User: The surface to cover on FliS, a flagellar secretion chaperone from Alphaproteobacteria, is mostly helical. One stretch is nonpolar, with Leu86, Ile116, Ala119, Trp120, Leu123 and Leu126. Nearby are Ile79 and Ala80, a loop carrying Asp72, Lys75 and Gly76, and two acidic residues, Glu24 and Glu115. The binder is a small protein of 81 residues with three helices.
Target sequence: MHMQAVKSYQKTSNQDFIQSASPEQVVHFLLSQLKSELNKLNSCIQNKDMSGKADSMTKVLMNIHVLGTSLDFEKGGVIATNLFQLYEHIRLVSIKASQENNHDILKSALTVASEIEDAWKSLIELSK
Starting binder sequence: DLIEAFAEIFKELLEAFDLDEESRLIAIEALAGAIVILKREYENGEMSEEEAIEEFKRIVEWLLEALKEEEEEEEEEEEEQ

In silico complex, binder last:
Amino acid sequence: MHMQAVKSYQKTSNQDFIQSASPEQVVHFLLSQLKSELNKLNSCIQNKDMSGKADSMTKVLMNIHVLGTSLDFEKGGVIATNLFQLYEHIRLVSIKASQENNHDILKSALTVASEIEDAWKSLIELSK
Amino acid sequence: DLIEAFAEIFKELLEAFDLDEESRLIAIEALAGAIVILKREYENGEMSEEEAIEEFKRIVEWLLEALKEEEEEEEEEEEEQ
Repeated sequence: MHMQAVKSYQKTSNQDFIQSASPEQVVHFLLSQLKSELNKLNSCIQNKDMSGKADSMTKVLMNIHVLGTSLDFEKGGVIATNLFQLYEHIRLVSIKASQENNHDILKSALTVASEIEDAWKSLIELSK
Repeated sequence: DLIEAFAEIFKELLEAFDLDEESRLIAIEALAGAIVILKREYENGEMSEEEAIEEFKRIVEWLLEALKEEEEEEEEEEEEQ
């Protein structure tokens, strides 16, 4: 587990919950936040809100960076690569949607982010 | 609902392994990605539901066994120091 990215994120957060959260809770929060910021990015593109677009895009990229670097490719092997590739898809689609000012492009990124969050929650919930 | 079926398989197989919390979290991250990929292959008609379930079960068994071996190797190294 490459927890240094998660711990670095925790140190820079001003939210008390994040600073004291377990690695599981931080990943769960990052997935929820990624989905929220993708929805915000979608709305900002639709409304031609260039300042909000830049802000939401920054947060999307930061969330993807932390989530992607949290993966343990040594212990998770080829299987961890599947999730990394999904994060790369979300990143590239988000950049393209922002560059083209076309919110319809974000639909696949929103779907993938939601599916990852659903899978994560189901695995966590049932494996307690 | 397919996601729930996959998660139930993980739960059942995980009960056979006594993994620490770090290894459990590593498994969950990797398997979340596998679930999304297998669900898409099923939806695209590239794989039947039975094939997706069997493939996921195989992936989980392999991953949990590998993680348990890593835990045991780490414990042995710590005891030798």
Where do the structures and outcomes come from?

Reply: All of them are computed: a structure prediction model supplies both the poses and the binding estimates, and no assay has measured anything. Each mutant is compared with the working design, which changes only when a mutant is predicted to bind better.

User: Start with I37F/I59L. Ile37 is in binder helix 2 and Ile59 in helix 3. What happens?

Reply: Predicted affinity is essentially unchanged, so the working design stays as it is. Binder residue 37 touches target Asn82 and Leu86 as either isoleucine or phenylalanine, and residue 59 stays against target Ile79. Elsewhere, binder Lys39 loses its salt bridge with target Glu115. Probably little changes because each mutation swaps one nonpolar side chain for another.

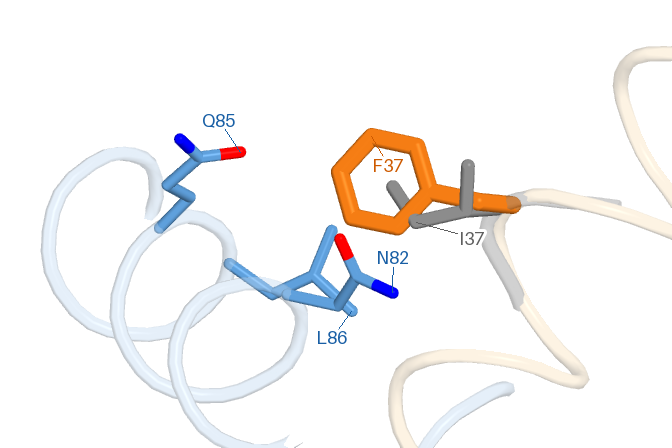
I37F beside target Asn82, Gln85 and Leu86, with the old side chain in gray, the new one in orange and the target's residues in blue. These views use one predicted model apiece and draw its polar contacts as dashes; some don't hold up in repeat predictions, and the text doesn't count them.

User: Next, A32K/G33Y/K39N, all in helix 2. Two small residues become large, and a lysine loses its charge.

Reply: Predicted affinity is much lower, and the model no longer settles on a placement for the binder. The mutations are not kept. In the working design, Ala32 sits against target Ala119, Gly33 just grazes target Asn82, Leu83 and Leu86, and Lys39 pairs with target Glu115. A likely reason is that there is little room for larger side chains at 32 and 33, though the three mutations can't be separated.

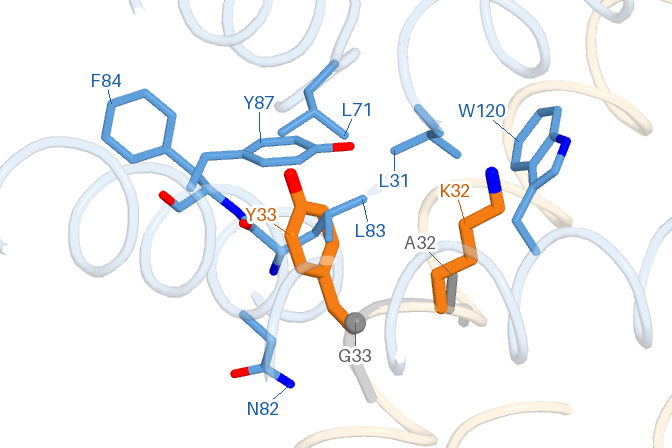
A32K and G33Y laid onto the earlier design's pose, near target Leu83, Tyr87 and Trp120.

User: What about R24T/L25F/R40S? Two arginines go from helix 2, and a leucine there becomes aromatic.

Reply: There is no real change in predicted affinity, and the working design is retained. Arg24 had a salt bridge with target Glu24 and hydrogen bonds to target Ser127, while Arg40 had a salt bridge with target Glu115. Thr24 and Ser40 make no lasting contact. Phe25, however, reaches target Met3, Pro23, Glu24, Val27 and Trp120, where Leu25 touched only Met1 and Glu24. The larger aromatic surface may offset the lost charge pairs.

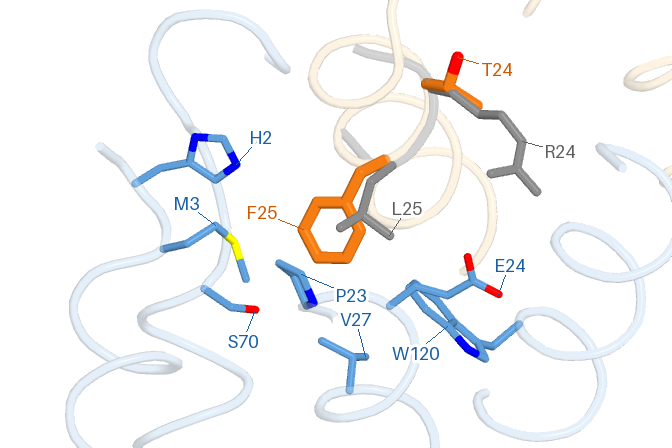
R24T and L25F near target Pro23, Glu24, Val27 and Trp120.

User: Then K11M/L67V. Lys11 is in helix 1, Leu67 in helix 3.

Reply: This mutant has much lower predicted affinity, so the working design does not change. Yet the contacts at both sites persist: residue 11 still lies along target Leu126, and residue 67 still meets target Lys75. Nothing in the listed contacts accounts for so large a drop, and the pair doesn't show which mutation matters.

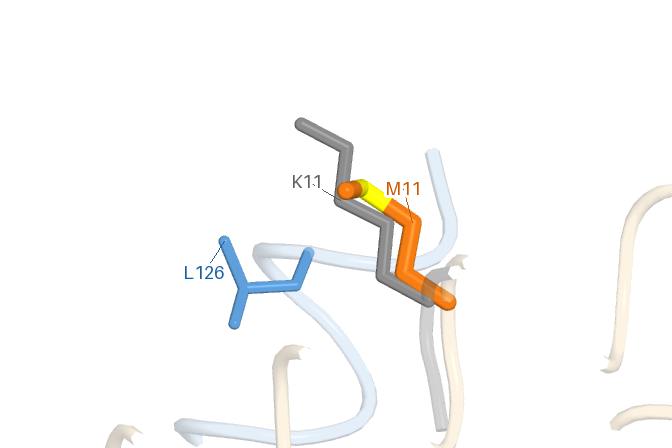
K11M beside target Leu126.

User: Try helix 1 again, with E4H/F10N/K11R.

Reply: Predicted affinity is lower, and the mutations are dropped. Phe10 rests on target Leu123 and Ser127; Asn10 keeps only Leu123. Arg11 still covers target Leu126, as Lys11 did, while residue 4 goes from a glancing touch on Leu126 to none. Asparagine, smaller and polar, is probably a poorer partner for Leu123, but F10N is not tested alone.

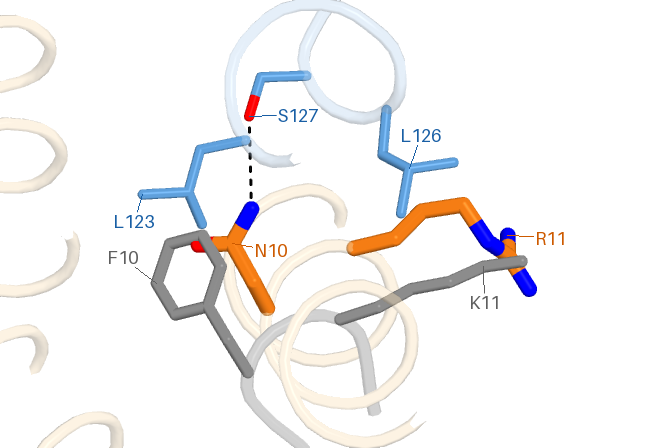
F10N and K11R near target Leu123, Leu126 and Ser127.

User: How does V36E/L63Y do? Val36 is in helix 2 and Leu63 in helix 3.

Reply: Much lower predicted affinity, again with no dependable placement of the binder, so neither mutation is carried forward. Val36 nestles against target Leu86, Glu115 and Ile116, and Leu63 against target Ile79. A glutamate at 36 would bring negative charge close to Glu115 and to nonpolar neighbors, a plausible cause. L63Y could contribute too.

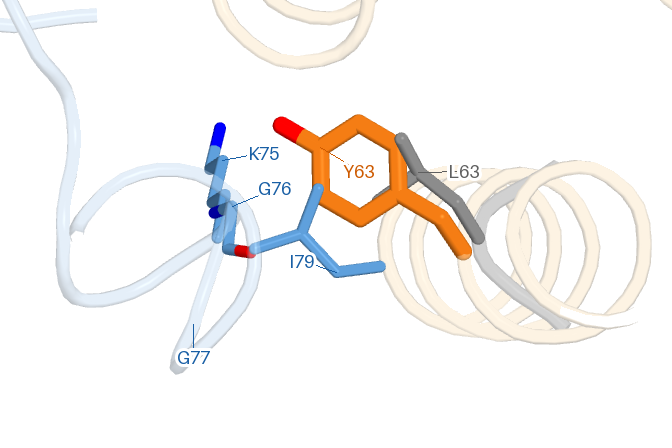
L63Y laid onto the earlier design's pose, near target Lys75, Gly76, Gly77 and Ile79.

User: I9V/I28Y trims a residue in helix 1 and puts an aromatic ring with a hydroxyl in helix 2.

Reply: Predicted affinity is lower, and the working design stands. Residue 9 has no steady target contact before or after. Ile28 sits on target Trp120, Leu123 and Ile124; Tyr28 keeps all three, adds Glu24 and gains a hydrogen bond to Ser127. Those gains don't explain the result. Binder Arg24 does lose its own hydrogen bond to Ser127, but whether that matters is unclear.

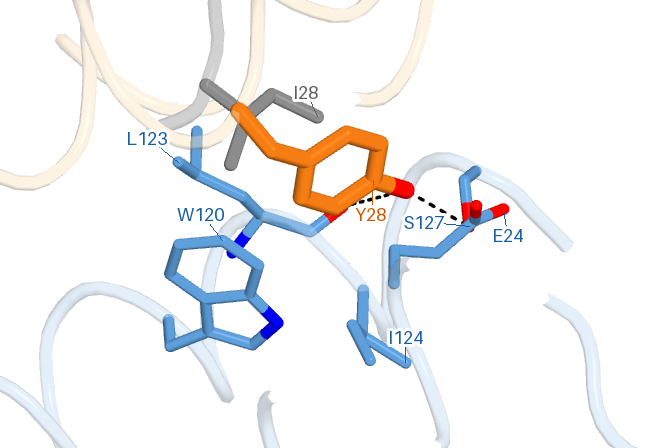
I28Y among target Glu24, Trp120, Leu123, Ile124 and Ser127.

User: Now E8L/A66H: a charge in helix 1 becomes nonpolar, and a small residue in helix 3 becomes histidine.

Reply: Predicted affinity is higher, so both mutations enter the working design. Glu8 only grazes target Leu126, whereas Leu8 rests firmly on it. Ala66 has no steady contact, but the side chain of His66 hydrogen-bonds to the backbone of target Lys75. A nonpolar residue probably suits Leu126 better than a charged one, though the two mutations arrive together and neither can take the credit.

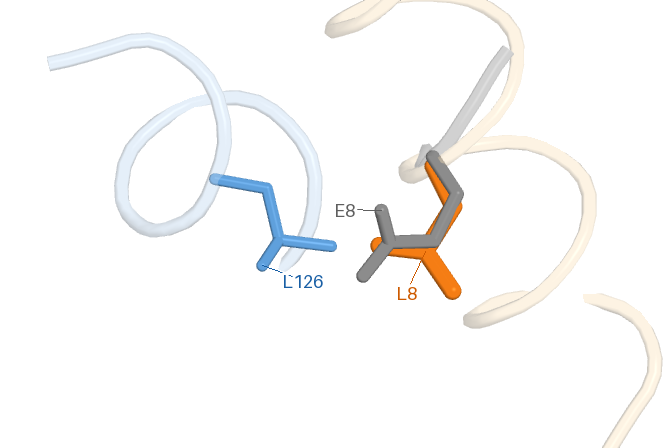
E8L beside target Leu126.

User: On top of those, L25I/A30P/L63H. Residues 25 and 30 are in helix 2, 63 in helix 3.

Reply: Much lower predicted affinity, and the working design is untouched. Pro30 still touches target Ile79 and Ala80, as Ala30 did. Ile25 keeps target Glu24 and adds Met3, while His63 gains firmer contact with Gly76 and Ile79. Since the local contacts survive, the likeliest culprit is proline, which fits poorly inside a helix. Binder Arg24 also loses its bonds to target Glu24 and Ser127.

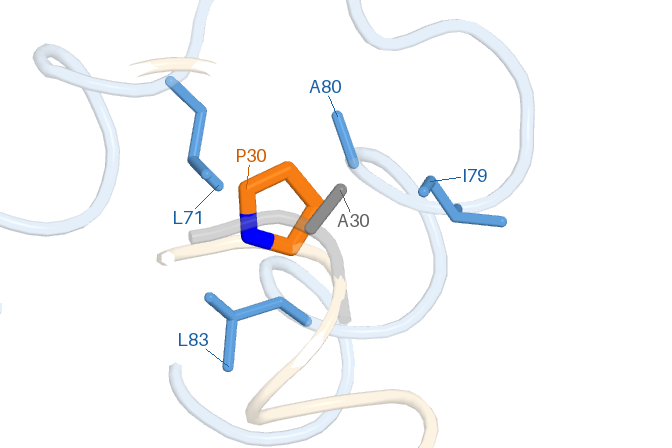
A30P near target Leu71, Ile79, Ala80 and Leu83.

User: And I3V/A30L/I59Q, with one mutation in each helix?

Reply: This one has higher predicted affinity, and all three mutations join E8L and A66H in the working design. Leu30 sits against target Ala80, though it gives up Ala30's contact with Ile79. Gln59 still covers Ile79, and Val3 loses Ile3's contact with target Asp118. Binder Trp62 newly reaches target Gly76, but Glu22 loses a salt bridge with Lys75. With gains and losses mixed, the contacts don't show which mutation helps.

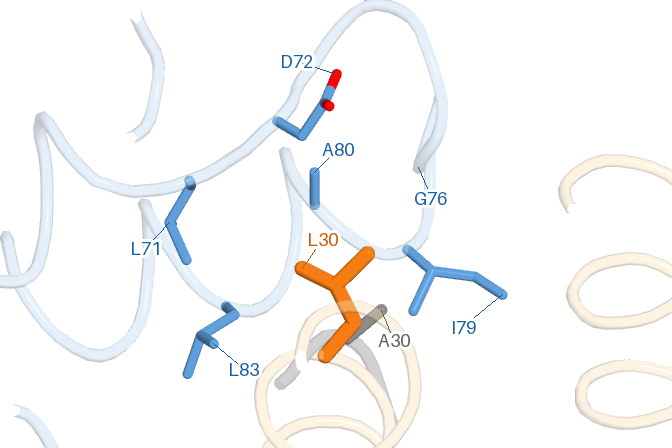
A30L near target Leu71, Asp72, Gly76, Ile79, Ala80 and Leu83.

User: K11E/I28W/E29M reverses a charge in helix 1 and changes two neighbors in helix 2.

Reply: Predicted affinity is lower; none of the three is adopted. Trp28 keeps Ile28's contacts with target Trp120, Leu123 and Ile124, and adds Glu24, Lys128 and a hydrogen bond to Ser127. Glu11 still touches Leu126. Met29 gives up Glu29's hydrogen bond to target Ser70 and its contact with Leu71, picking up Met3 and Val27 instead. Losing that polar link may be part of the cost.

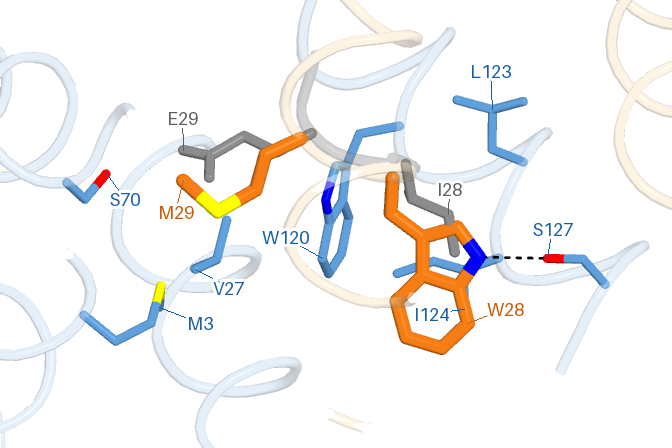
I28W and E29M near target Val27, Ser70, Trp120, Leu123 and Ser127.

User: What does E4K/I37L do, with a charge reversed in helix 1 and a nonpolar swap in helix 2?

Reply: Predicted affinity barely moves, and the working design remains. Residue 4 just brushes target Leu126 with either charge. Leu37 holds the same two target residues as Ile37, Asn82 and Leu86. The side chains at 37 are alike in size and polarity, which probably explains the small effect.

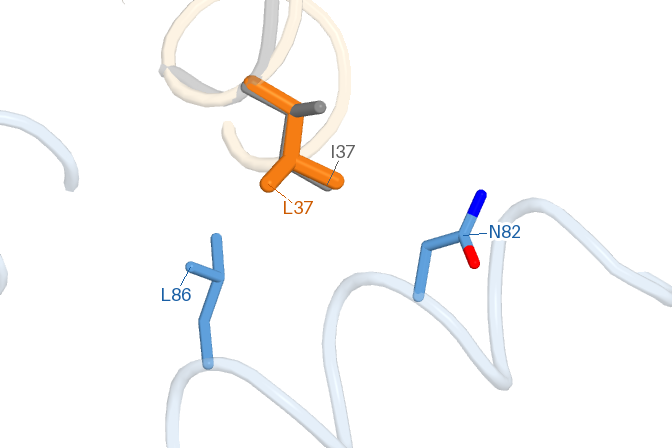
I37L beside target Asn82 and Leu86.

User: E22F/L25V, then: a large ring replaces a charge, and a leucine shrinks, both in helix 2.

Reply: Predicted affinity is lower, so the working design is kept. Phe22 does find target Met3 and Pro23, where Glu22 only skimmed His2, and Val25 touches Pro23 as well as Glu24. Meanwhile binder Glu29, itself unmutated, leaves target Ser70 and Leu71 for Leu83, Tyr87 and Trp120. That shift may cost more than the new contacts bring, but this is only an inference.

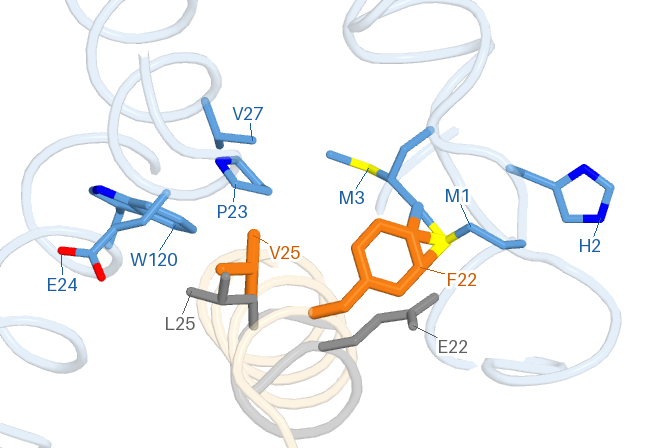
E22F and L25V near target Met3, Pro23, Glu24 and Trp120.

User: L25F/I28Q/W62G makes one residue aromatic, one polar, and removes a tryptophan side chain from helix 3.

Reply: Lower predicted affinity, and no change to the working design. Phe25 spreads over target Met3, Pro23, Glu24, Val27 and Trp120. Gln28 keeps Ile124 and gains a hydrogen bond to Ser127, but loses Trp120 and Leu123. Trp62 covered target Gly76 and Ile79; Gly62 touches nothing. The lost tryptophan surface is a reasonable suspect, though I28Q also gives up contacts.

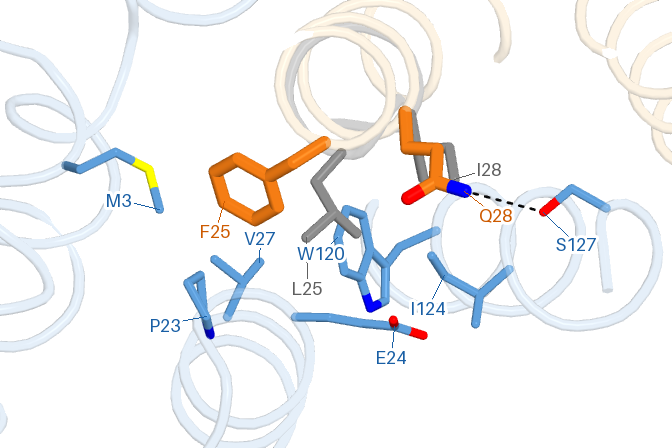
L25F and I28Q near target Pro23, Val27, Trp120, Ile124 and Ser127.

User: I37L comes back with E80A, near the binder's C-terminal end.

Reply: Predicted affinity is about level, and the working design carries on as before. Leu37 again keeps target Asn82 and Leu86, and residue 80 has no steady target contact as glutamate or alanine. Neither mutation alters a listed contact, which fits the flat result.

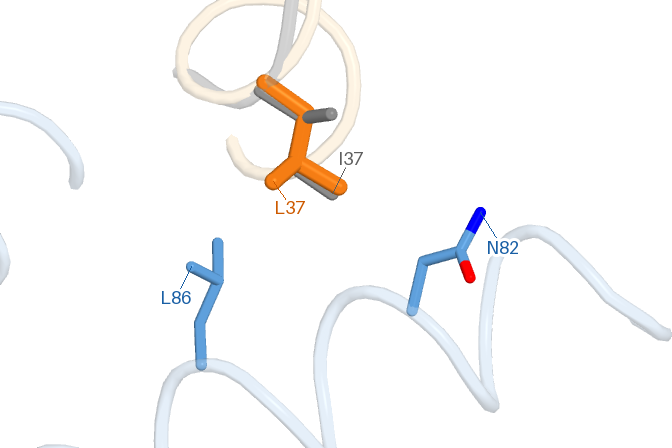
I37L with target Asn82 and Leu86, in the mutant that also carries E80A.

User: R24I/I28Q/E79A removes two charges and makes residue 28 polar.

Reply: Predicted affinity stays much the same, so nothing is carried forward. In the present working design, Arg24 only grazes target Glu24, Ile124 and Ser127, and Ile24 makes no steady contact. Gln28 swaps Trp120 and Leu123 for a hydrogen bond to Ser127 while keeping Ile124. That bond may compensate for the lost nonpolar contact. Residue 79 touches nothing either way.

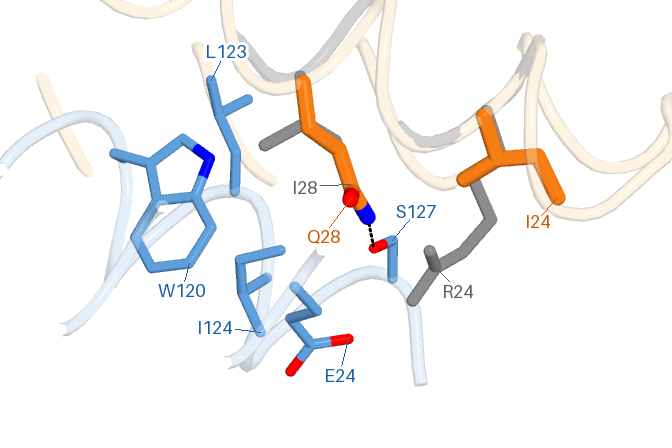
R24I and I28Q near target Glu24, Trp120, Leu123, Ile124 and Ser127.

User: L8Y/L67Y puts a tyrosine in helix 1 and another in helix 3.

Reply: Predicted affinity is lower, and both leucines stay. Tyr8 barely meets target Leu126, which Leu8 covers well. Tyr67 keeps target Lys75 and adds a hydrogen bond to Asp72, but binder Glu74 loses its salt bridge with Lys75. The weaker fit at Leu126 and the lost charge pair could both contribute.

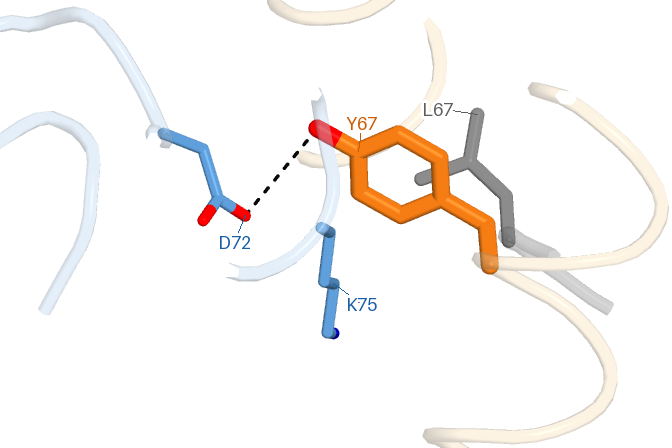
L67Y near target Asp72 and Lys75.

User: L25F/I28Q again, this time with E79A and with Trp62 left in place?

Reply: Predicted affinity is on a par with the working design, which stays. Phe25 again covers a broad patch including target Pro23, Val27 and Trp120, and Gln28 again trades Trp120 and Leu123 for a hydrogen bond to Ser127. Residue 79 has no contact to lose. Set beside L25F/I28Q/W62G, this points to the loss of Trp62 as the harmful step there.

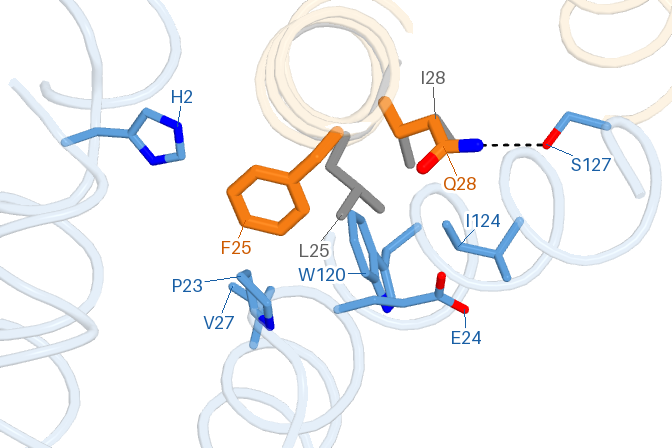
L25F and I28Q near target His2, Pro23, Glu24, Trp120 and Ser127.

User: And L8M/L25M/I35Y, touching helix 1 once and helix 2 twice?

Reply: Predicted affinity is nearly identical, so the working design is kept. Met8 loses target Leu126, and Tyr35 keeps Ala119 but not Leu123. Met25 holds Glu24 and adds Trp120 and Ile124. Binder Phe10 also picks up Leu126. These new nonpolar contacts may balance the lost ones.

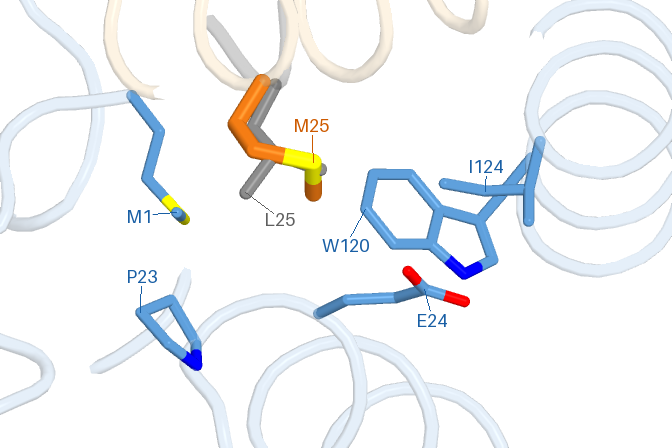
L25M near target Pro23, Glu24, Trp120 and Ile124.

User: Which design comes out best, and what does this target want from a binder?

Reply: The best is the working design carrying I3V, E8L, A30L, I59Q and A66H, with higher predicted affinity than the start.
Final binder sequence: DLVEAFALIFKELLEAFDLDEESRLIAIELLAGAIVILKREYENGEMSEEEAIEEFKRQVEWLLEHLKEEEEEEEEEEEEQ
The predictions favor a nonpolar core from helices 1 and 2. Phe10, Ile28 and Ile35 meet target Leu123, and Val36 fills the space by Leu86 and Ile116. Position 37 takes isoleucine, leucine or phenylalanine equally well. Position 25 accepts phenylalanine or methionine, and 28 tolerates glutamine, but both mutants with a larger aromatic at 28 fare worse despite extra contacts.

Around the core, Lys39 and Arg40 suit target Glu115, though R40S is tolerated alongside L25F. Glu29 bonds to Ser70, and the mutants that lose this link are predicted to be weaker. In helix 3, Trp62 over Gly76 and Ile79 is the best-supported need, while Leu67 and Glu74 meet Lys75. Leucine at 8 arrives with a gain, yet methionine there costs nothing in its one mutant, so its share is uncertain. Every mutant that changes Lys11 is weaker, but always with other changes.

What the predictions advise against is bulk at 32 and 33, a negative charge at 36 and proline at 30, each seen only in combination. They also suggest that more contacts don't guarantee tighter binding. Whether any of these designs really binds is unknown.

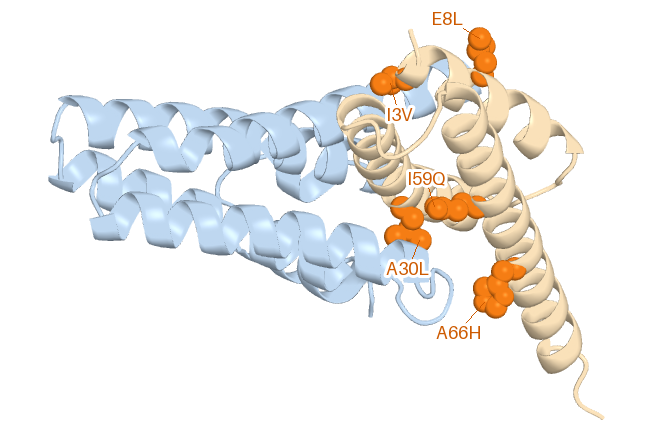
The whole final complex, with the target in pale blue, the binder in pale orange, and the side chains that differ from the start as orange spheres.